# Reading an antibody interface on a SagB-type dehydrogenase domain

The target, a bacterial SagB-type dehydrogenase domain-containing protein: MYPLQLYLVVGTVQDLTPGVYGYHPDRHHLVLIQRSDRRNLLASAAFGQDWLANAAAIVVFAADYNRTTRKYGESGKRYVHMKAGHAGQNLFLQAGALDLITVIVGDFDDEEIANVLGLPVQEQSLILMPIGRKQ

The starting antibody Fv: VH: DVQLQESGPSLVKPSQTLSLTCSVTGDSVTSRSWSWIRKFPGNRLEYMGFVARSGRKYYNPSLKSRISITRDTSKNQYYLDLNSVTTEDTATYYCANPNQGYWGQGTLVTVSA VL: DIVLTQSPATLSVTPGNSVSLSCRASQSVDIALHWYQQKSHESPRLLIKYADQLLSGIPSRFSGSGSGTDFTLSINSVETEDFGMYFCQQRLSNIPTFGGGTKLEIK

The predicted pose of the binder on its target:
Amino acid sequence: MYPLQLYLVVGTVQDLTPGVYGYHPDRHHLVLIQRSDRRNLLASAAFGQDWLANAAAIVVFAADYNRTTRKYGESGKRYVHMKAGHAGQNLFLQAGALDLITVIVGDFDDEEIANVLGLPVQEQSLILMPIGRKQ
Amino acid sequence: DVQLQESGPSLVKPSQTLSLTCSVTGDSVTSRSWSWIRKFPGNRLEYMGFVARSGRKYYNPSLKSRISITRDTSKNQYYLDLNSVTTEDTATYYCANPNQGYWGQGTLVTVSA
Amino acid sequence: DIVLTQSPATLSVTPGNSVSLSCRASQSVDIALHWYQQKSHESPRLLIKYADQLLSGIPSRFSGSGSGTDFTLSINSVETEDFGMYFCQQRLSNIPTFGGGTKLEIK
Repeated sequence: MYPLQLYLVVGTVQDLTPGVYGYHPDRHHLVLIQRSDRRNLLASAAFGQDWLANAAAIVVFAADYNRTTRKYGESGKRYVHMKAGHAGQNLFLQAGALDLITVIVGDFDDEEIANVLGLPVQEQSLILMPIGRKQ
Repeated sequence: DVQLQESGPSLVKPSQTLSLTCSVTGDSVTSRSWSWIRKFPGNRLEYMGFVARSGRKYYNPSLKSRISITRDTSKNQYYLDLNSVTTEDTATYYCANPNQGYWGQGTLVTVSA
Repeated sequence: DIVLTQSPATLSVTPGNSVSLSCRASQSVDIALHWYQQKSHESPRLLIKYADQLLSGIPSRFSGSGSGTDFTLSINSVETEDFGMYFCQQRLSNIPTFGGGTKLEIK
């Protein structure tokens, strides 16, 4: 049982229209969830962090805690948080390998992020990672 | 069910500090952002500020030098301190998480000599 | 600060008729414009988020439209429980701002 769900908020990415996409790892494809460029709304939900509005795309790590806490209770939350940290570090390493930059954004309005992304009610955003080229 | 309840004085003298408490039930004070919003006579609403889940505070620039929002996790409460009040601070004060539709009942605070 | 100007300040209507309330922003707020209702002696109630998304439990006679700087709240066939104050709010800036309100009253 993998606890994380990935979403992609697209602004300026070649061959990909702006919007919010869900990532489906079993087939390595993206499914459009919300139309239009929502980077400004995401930046507002993250208390005005401007890099979110200007990034080419933002990777969002979310979780459904119930998938894990049904089996492990409170320890399930710790497991989810550790997996989010591992996933974020992997994204840092991958971005570096591709000559891109990113940062972890962990301070945001959880409910507003869910509204902007169109998240299912049982999912909660854990971290946002804007991706772009240096400067 | 999340419920918010304001408490504090209804009358404050000019130049004093207005201090209000919001008691939160049905959720942890550290699990969401919590705001203070006020309504002036004449129905003008002003968003005063909030404390984020992380504990970071965000204040309306018009109040920046006078406002403080804090929280106490052991009591599950958060607070408003507004320094150096004048009669222009007379308003109904609400504690809220407006994005989720949670509002207290509001408490009228009158600033008068 | 982003200033929101609501018009008209007061709108008198006979129940059953339809009305539109205007909110104009001093600069673009994209779709980050929300509508609240406040009846006498009650706390504000969120009706519409992101310009046009009706909250669960709000009657379908309410609708919103607009983007950028010009926004409209419409009430189709006003009912007696709809009378009260209506406020727009922008949440694109770090600290949200509210419009001055429109009072909806019985004609």

The site includes the target's helical Asn40, Leu41 and Ser44, the loop residue Phe47, and an acidic stretch (Asp107 and Asp109 to Glu112) leading to Asn115 and Val116. Binder residues are marked heavy or light and numbered sequentially along each chain; unmarked residues are the target's.

Every structure and outcome here is computed, and none comes from an assay. Each variant is compared with the parent, the best design so far.

## Phe47 and the acidic stretch

Light Asn94 barely reaches Phe47. Is light Asn94Val predicted to bind better, worse or the same?

Far better, and it becomes the parent. Valine packs against Phe47, probably suiting the aromatic ring better than a polar amide does.

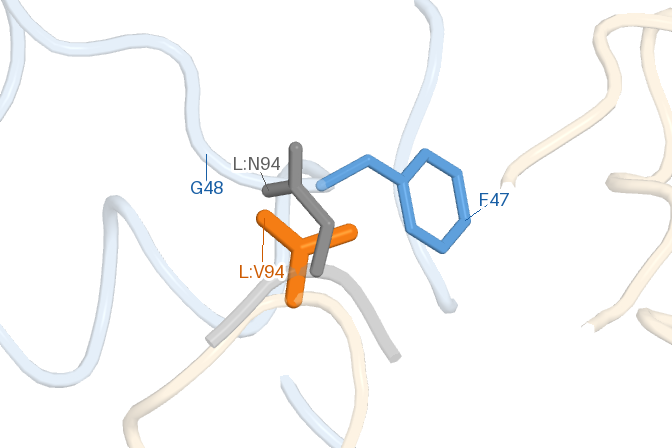
Light Asn94Val near Phe47 and Gly48, with the old side chain gray, the new orange and target residues blue. The close-ups each come from a single predicted structure, whose polar contacts are dashed; the text goes by what most predictions agree on, which may be fewer bonds.

Heavy Tyr58 rests on Phe47, heavy Gln100 rests on Glu111, and light Ala32 grazes Leu41. Where does a variant with heavy Tyr58Leu, heavy Gln100Arg and light Ala32Gly stand in predicted binding?

Ahead, and all three swaps carry forward. The pose shifts: leucine keeps Phe47, glycine still grazes Leu41, arginine forms a salt bridge with Glu111, and heavy Ser33 gains a hydrogen bond to Asp109. No single swap can take the credit.

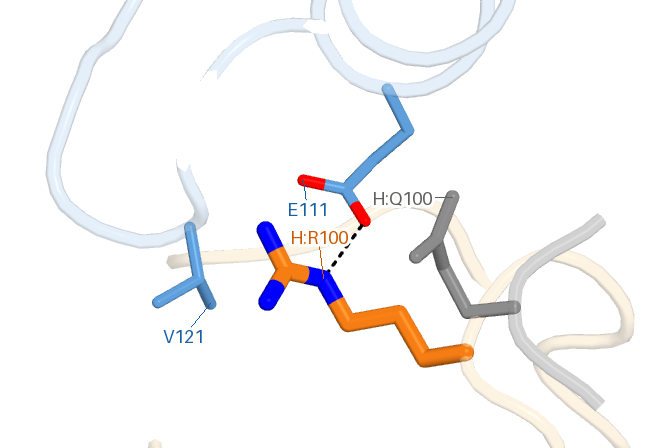
Heavy Gln100Arg near Glu111 and Val121, with the old binder laid onto the new pose.

Heavy Arg53 bridges to Asp110 and hydrogen-bonds to Gln124, while light Arg91 bridges to Glu112. Is the prediction for heavy Arg53Phe with light Arg91Asn better, worse or a tie?

Worse. In a shifted pose, phenylalanine lies against Phe47 and Asp107, and asparagine makes a backbone hydrogen bond with Ser44. These probably cannot replace two salt bridges.

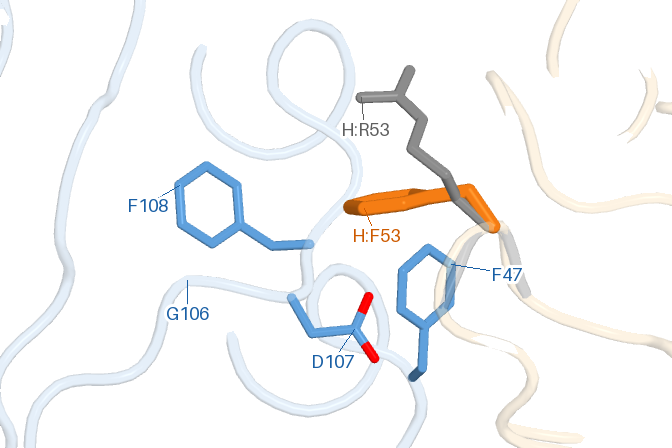
Heavy Arg53Phe near Phe47, Asp107 and Phe108, with the old binder laid onto the new pose.

## Asp109 to Val116

Heavy Asn99 hydrogen-bonds to Glu112 and touches Asn115; light Asp30 hydrogen-bonds to Asn40. True or false: heavy Asn99Tyr with light Asp30Ser weakens predicted binding?

False; it is about the same, and the parent stays. Both new side chains only brush the target, suggesting that those hydrogen bonds are dispensable.

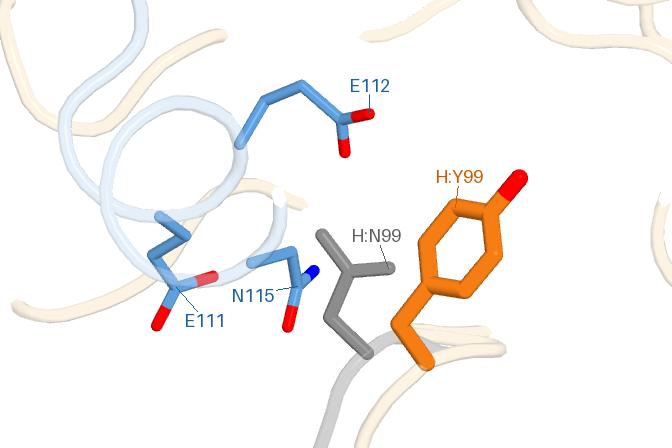
Heavy Asn99Tyr near Glu111, Glu112 and Asn115.

Heavy Ser33 hydrogen-bonds to Asp109 and sits against Glu111. How does heavy Ser33Thr affect the modelled bound state?

It is destabilised. Threonine keeps the hydrogen bond and packs on Asp109, while other contacts come and go. The extra methyl may be awkward here, but the contacts give no clear explanation.

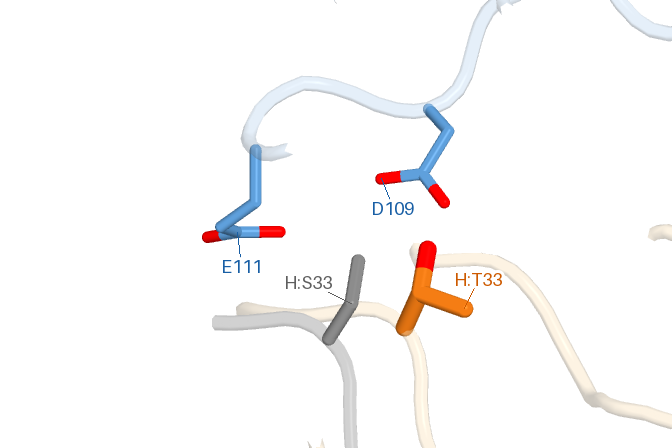
Heavy Ser33Thr near Asp109 and Glu111.

Heavy Arg100 bridges to Glu111. Light Tyr50 lies against Arg38, Leu41, Asn115 and Val116, hydrogen-bonding to the last two. Which way does predicted binding move with heavy Arg100Val and light Tyr50Trp?

Upward, and both swaps enter the parent. Valine makes no steady contact, while tryptophan covers Leu41, Asn115 and Val116 and hydrogen-bonds to the Asn115 backbone. The larger ring may suit this partly nonpolar patch, though neither swap is tested alone.

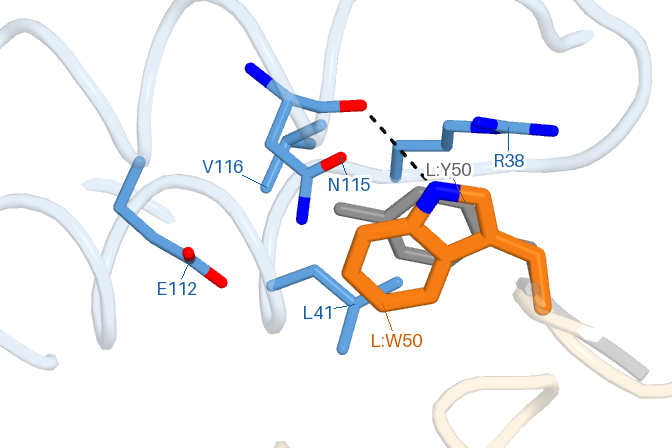
Light Tyr50Trp near Arg38, Leu41, Asn115 and Val116.

## Heavy CDR2 and its neighbours

Heavy Arg56 lies on Phe47 and bridges to Asp107. Is heavy Arg56Tyr predicted to be better, worse or the same?

Worse. Tyrosine keeps the Phe47 contact but has no charge to offer Asp107. Arginine probably fits because it serves both.

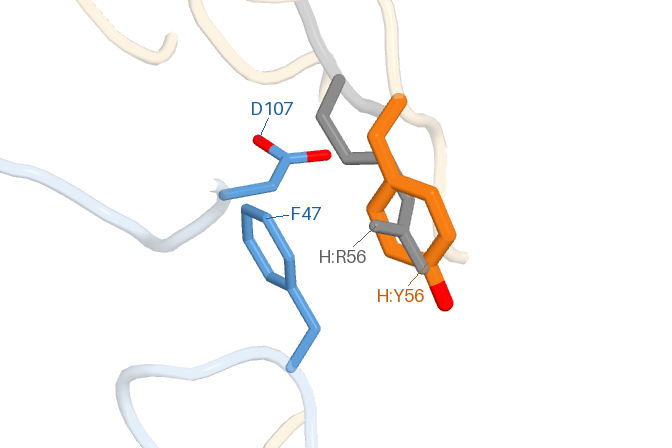
Heavy Arg56Tyr near Phe47 and Asp107.

Heavy Phe50 packs against Phe47, heavy Val100 has no steady partner, and light Asp52 bridges to Arg35. Where do heavy Phe50Lys, heavy Val100Lys and light Asp52Tyr together leave predicted binding?

About level, so the parent stays. Heavy Lys50 bridges to Asp109 and Glu112, while the other two make no lasting contact. The new bridges may offset the lost contacts.

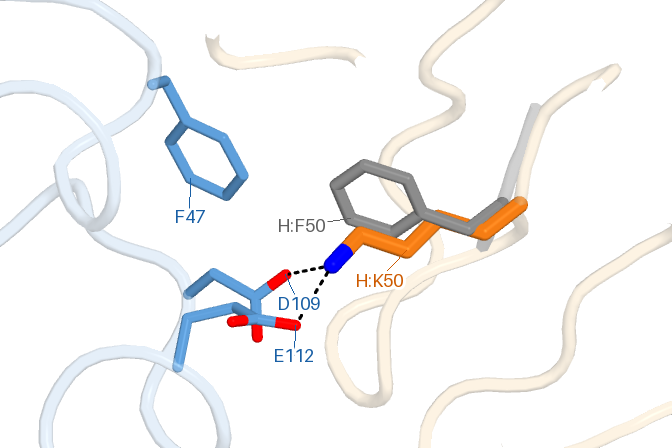
Heavy Phe50Lys near Phe47, Asp109 and Glu112.

Heavy Ala52 touches Phe47, and heavy Arg53 holds Asp110 and Gln124. Light Leu92 rests on Asn40 and Leu41, with a backbone hydrogen bond to Ser44. Is the prediction for heavy Ala52Lys, heavy Arg53Lys and light Leu92Glu better, worse or a tie?

Far worse. Heavy Lys52 reaches Phe47, Phe108 and Asp109, but heavy Lys53 loses the salt bridge and glutamate keeps only the backbone bond. Positive charge alone seems insufficient, though the blame cannot be divided.

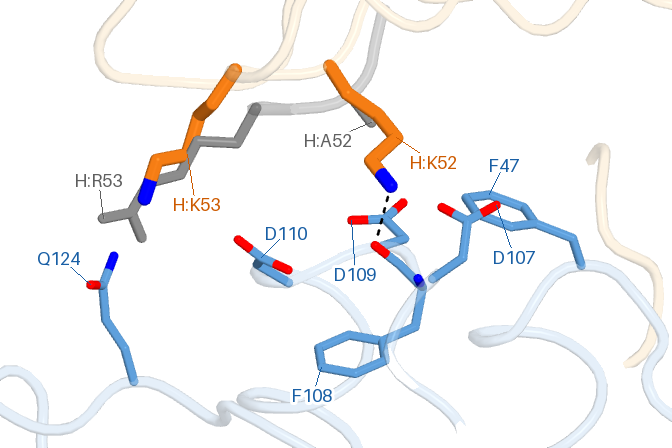
Heavy Arg53Lys and Ala52Lys near Phe47, Asp109, Asp110 and Gln124.

## The acidic stretch and the Leu41 helix

Heavy Arg32 packs against and bridges to Glu111. True or false: heavy Arg32Gln weakens predicted binding?

False; it is about equal, and the parent stays. Glutamine hardly touches Glu111, so this bridge apparently adds little.

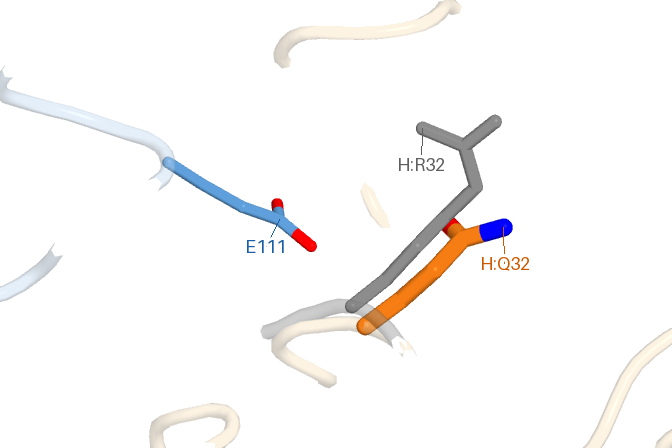
Heavy Arg32Gln near Glu111.

Heavy Arg53 pairs with Asp110, light Arg91 pairs with Glu112, and light Leu92 covers Asn40 and Leu41. How do heavy Arg53Lys, light Arg91Ser and light Leu92Tyr affect the modelled bound state?

It is greatly destabilised. Tyrosine preserves leucine's contacts and lysine still reaches Asp110 and Gln124, but both salt bridges vanish. Their loss is the likely cause, echoing the earlier replacement of these two arginines.

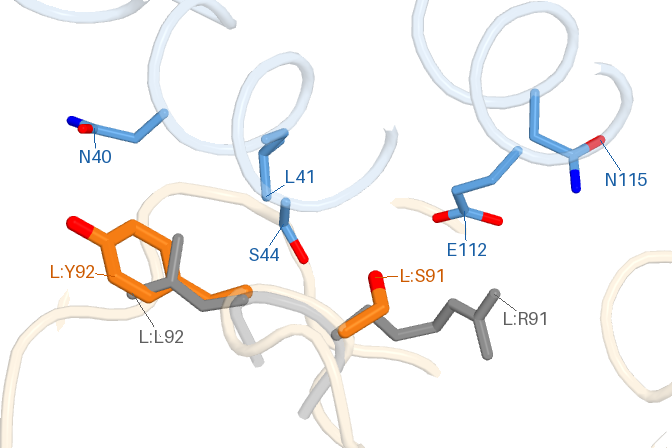
Light Leu92Tyr and Arg91Ser near Asn40, Leu41, Ser44 and Glu112.

Heavy Ser33 hydrogen-bonds to Asp109 and, through backbone, to Glu111. Heavy Phe50 touches Phe47, and heavy Asn99 bonds to Glu112. Which way does predicted binding move with heavy Ser33Tyr, Phe50Tyr and Asn99Ala?

Sharply downward. Heavy Tyr33 packs on Asp109 and Glu111, heavy Tyr50 trades Phe47 for a hydrogen bond to Asp109, and alanine loses Glu112. Bulk at heavy 33 is a plausible cause, since threonine also does worse there.

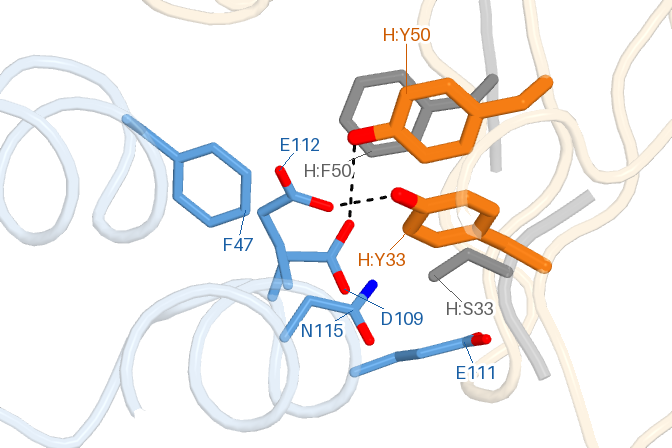
Heavy Ser33Tyr and Phe50Tyr near Phe47, Asp109 and Glu111.

## The light-chain loops and Phe47

Heavy Arg56 contacts Phe47 and Asp107, and light Asp30 bonds to Asn40. Is heavy Arg56Tyr with light Asp30Lys predicted to be better, worse or the same?

Worse. Lysine rests against Asn40, and tyrosine again keeps only Phe47. The missing Asp107 bridge could account for the drop.

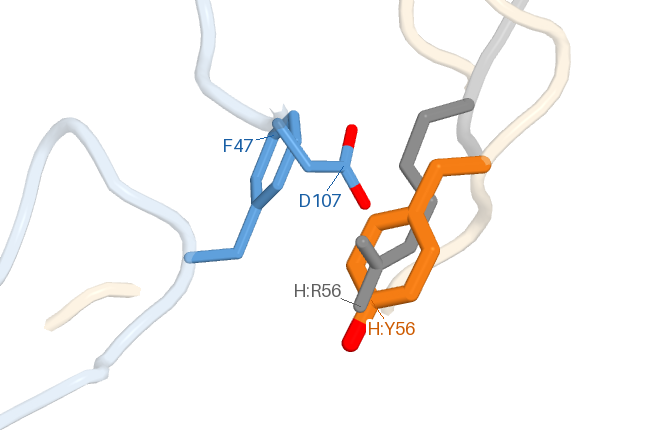
Heavy Arg56Tyr near Phe47 and Asp107.

Light Asp30 bonds to Asn40, light Ile31 touches Ser36, and light Gly32 grazes Leu41. Where does a variant with light Asp30Ala, Ile31Val and Gly32Thr stand in predicted binding?

Far behind. No reliable pose emerges, so contacts cannot explain the result. Threonine might crowd Leu41, but that is conjecture.

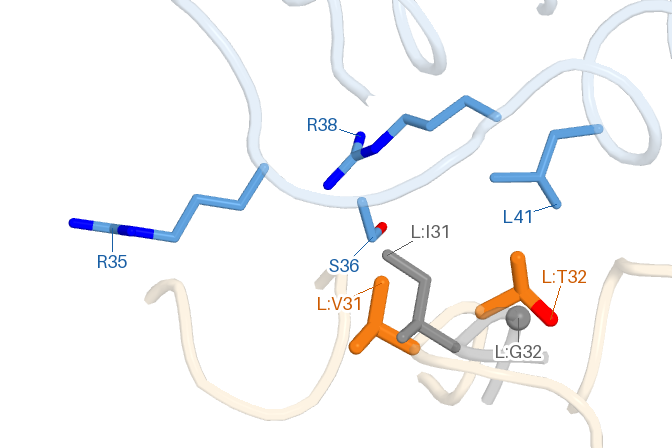
Light Ile31Val and Gly32Thr near Arg35, Ser36, Arg38 and Leu41.

Heavy Ala52 touches Phe47, light Gln53 brushes Gln34 and Arg38, and light Val94 sits on Ser44 and Phe47. Is the prediction for heavy Ala52Met, light Gln53Trp and light Val94Ser better, worse or a tie?

Worse. Methionine reaches Phe47 and Asp109, tryptophan only skims Gln34, and serine loses Phe47. Losing valine probably hurts. As with lysine at heavy 52, heavy Ser33 and Phe50 also lose contacts, hinting at crowding.

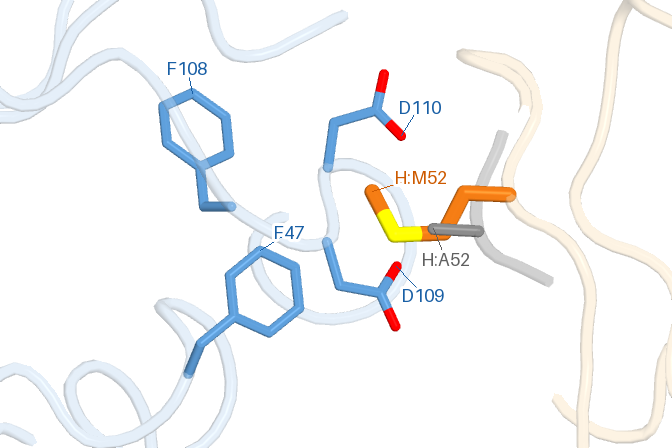
Heavy Ala52Met near Phe47, Phe108, Asp109 and Asp110.

## The whole interface

The best design carries light Ala32Gly, Tyr50Trp and Asn94Val with heavy Tyr58Leu and Gln100Val. It is predicted to bind far better than the start, with a confidently modelled interface.

Its sequence: VH: DVQLQESGPSLVKPSQTLSLTCSVTGDSVTSRSWSWIRKFPGNRLEYMGFVARSGRKLYNPSLKSRISITRDTSKNQYYLDLNSVTTEDTATYYCANPNVGYWGQGTLVTVSA VL: DIVLTQSPATLSVTPGNSVSLSCRASQSVDIGLHWYQQKSHESPRLLIKWADQLLSGIPSRFSGSGSGTDFTLSINSVETEDFGMYFCQQRLSVIPTFGGGTKLEIK

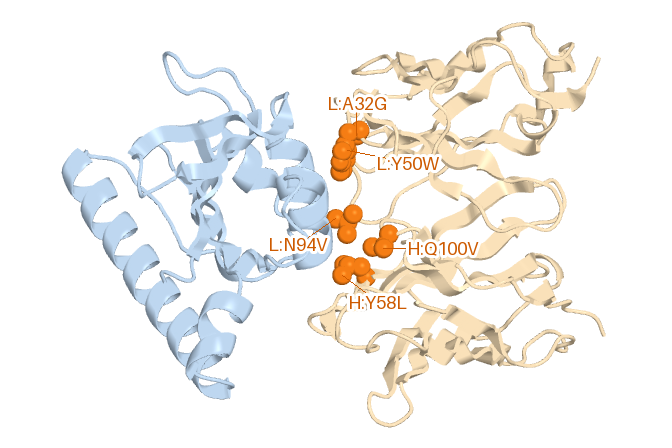
The final complex, target pale blue and binder pale orange, with side chains that differ from the start as orange spheres.

The predictions favor nonpolar cover for Phe47, most clearly from valine at light 94, supported by heavy Phe50, Ala52 and Leu58. They favor arginine at heavy 56 for Asp107 and, on evidence from combined swaps, arginines at heavy 53 and light 91 for Asp110 and Glu112. Tryptophan at light 50 appears to suit Leu41, Asn115 and Val116, while Asp109 prefers a small serine at heavy 33.

Salt bridges to Glu111 look optional. The changes to avoid are removing the arginines facing Asp107, Asp110 and Glu112, enlarging heavy 33 or 52, putting a polar side chain at light 94, and replacing light 30 to 32 all at once.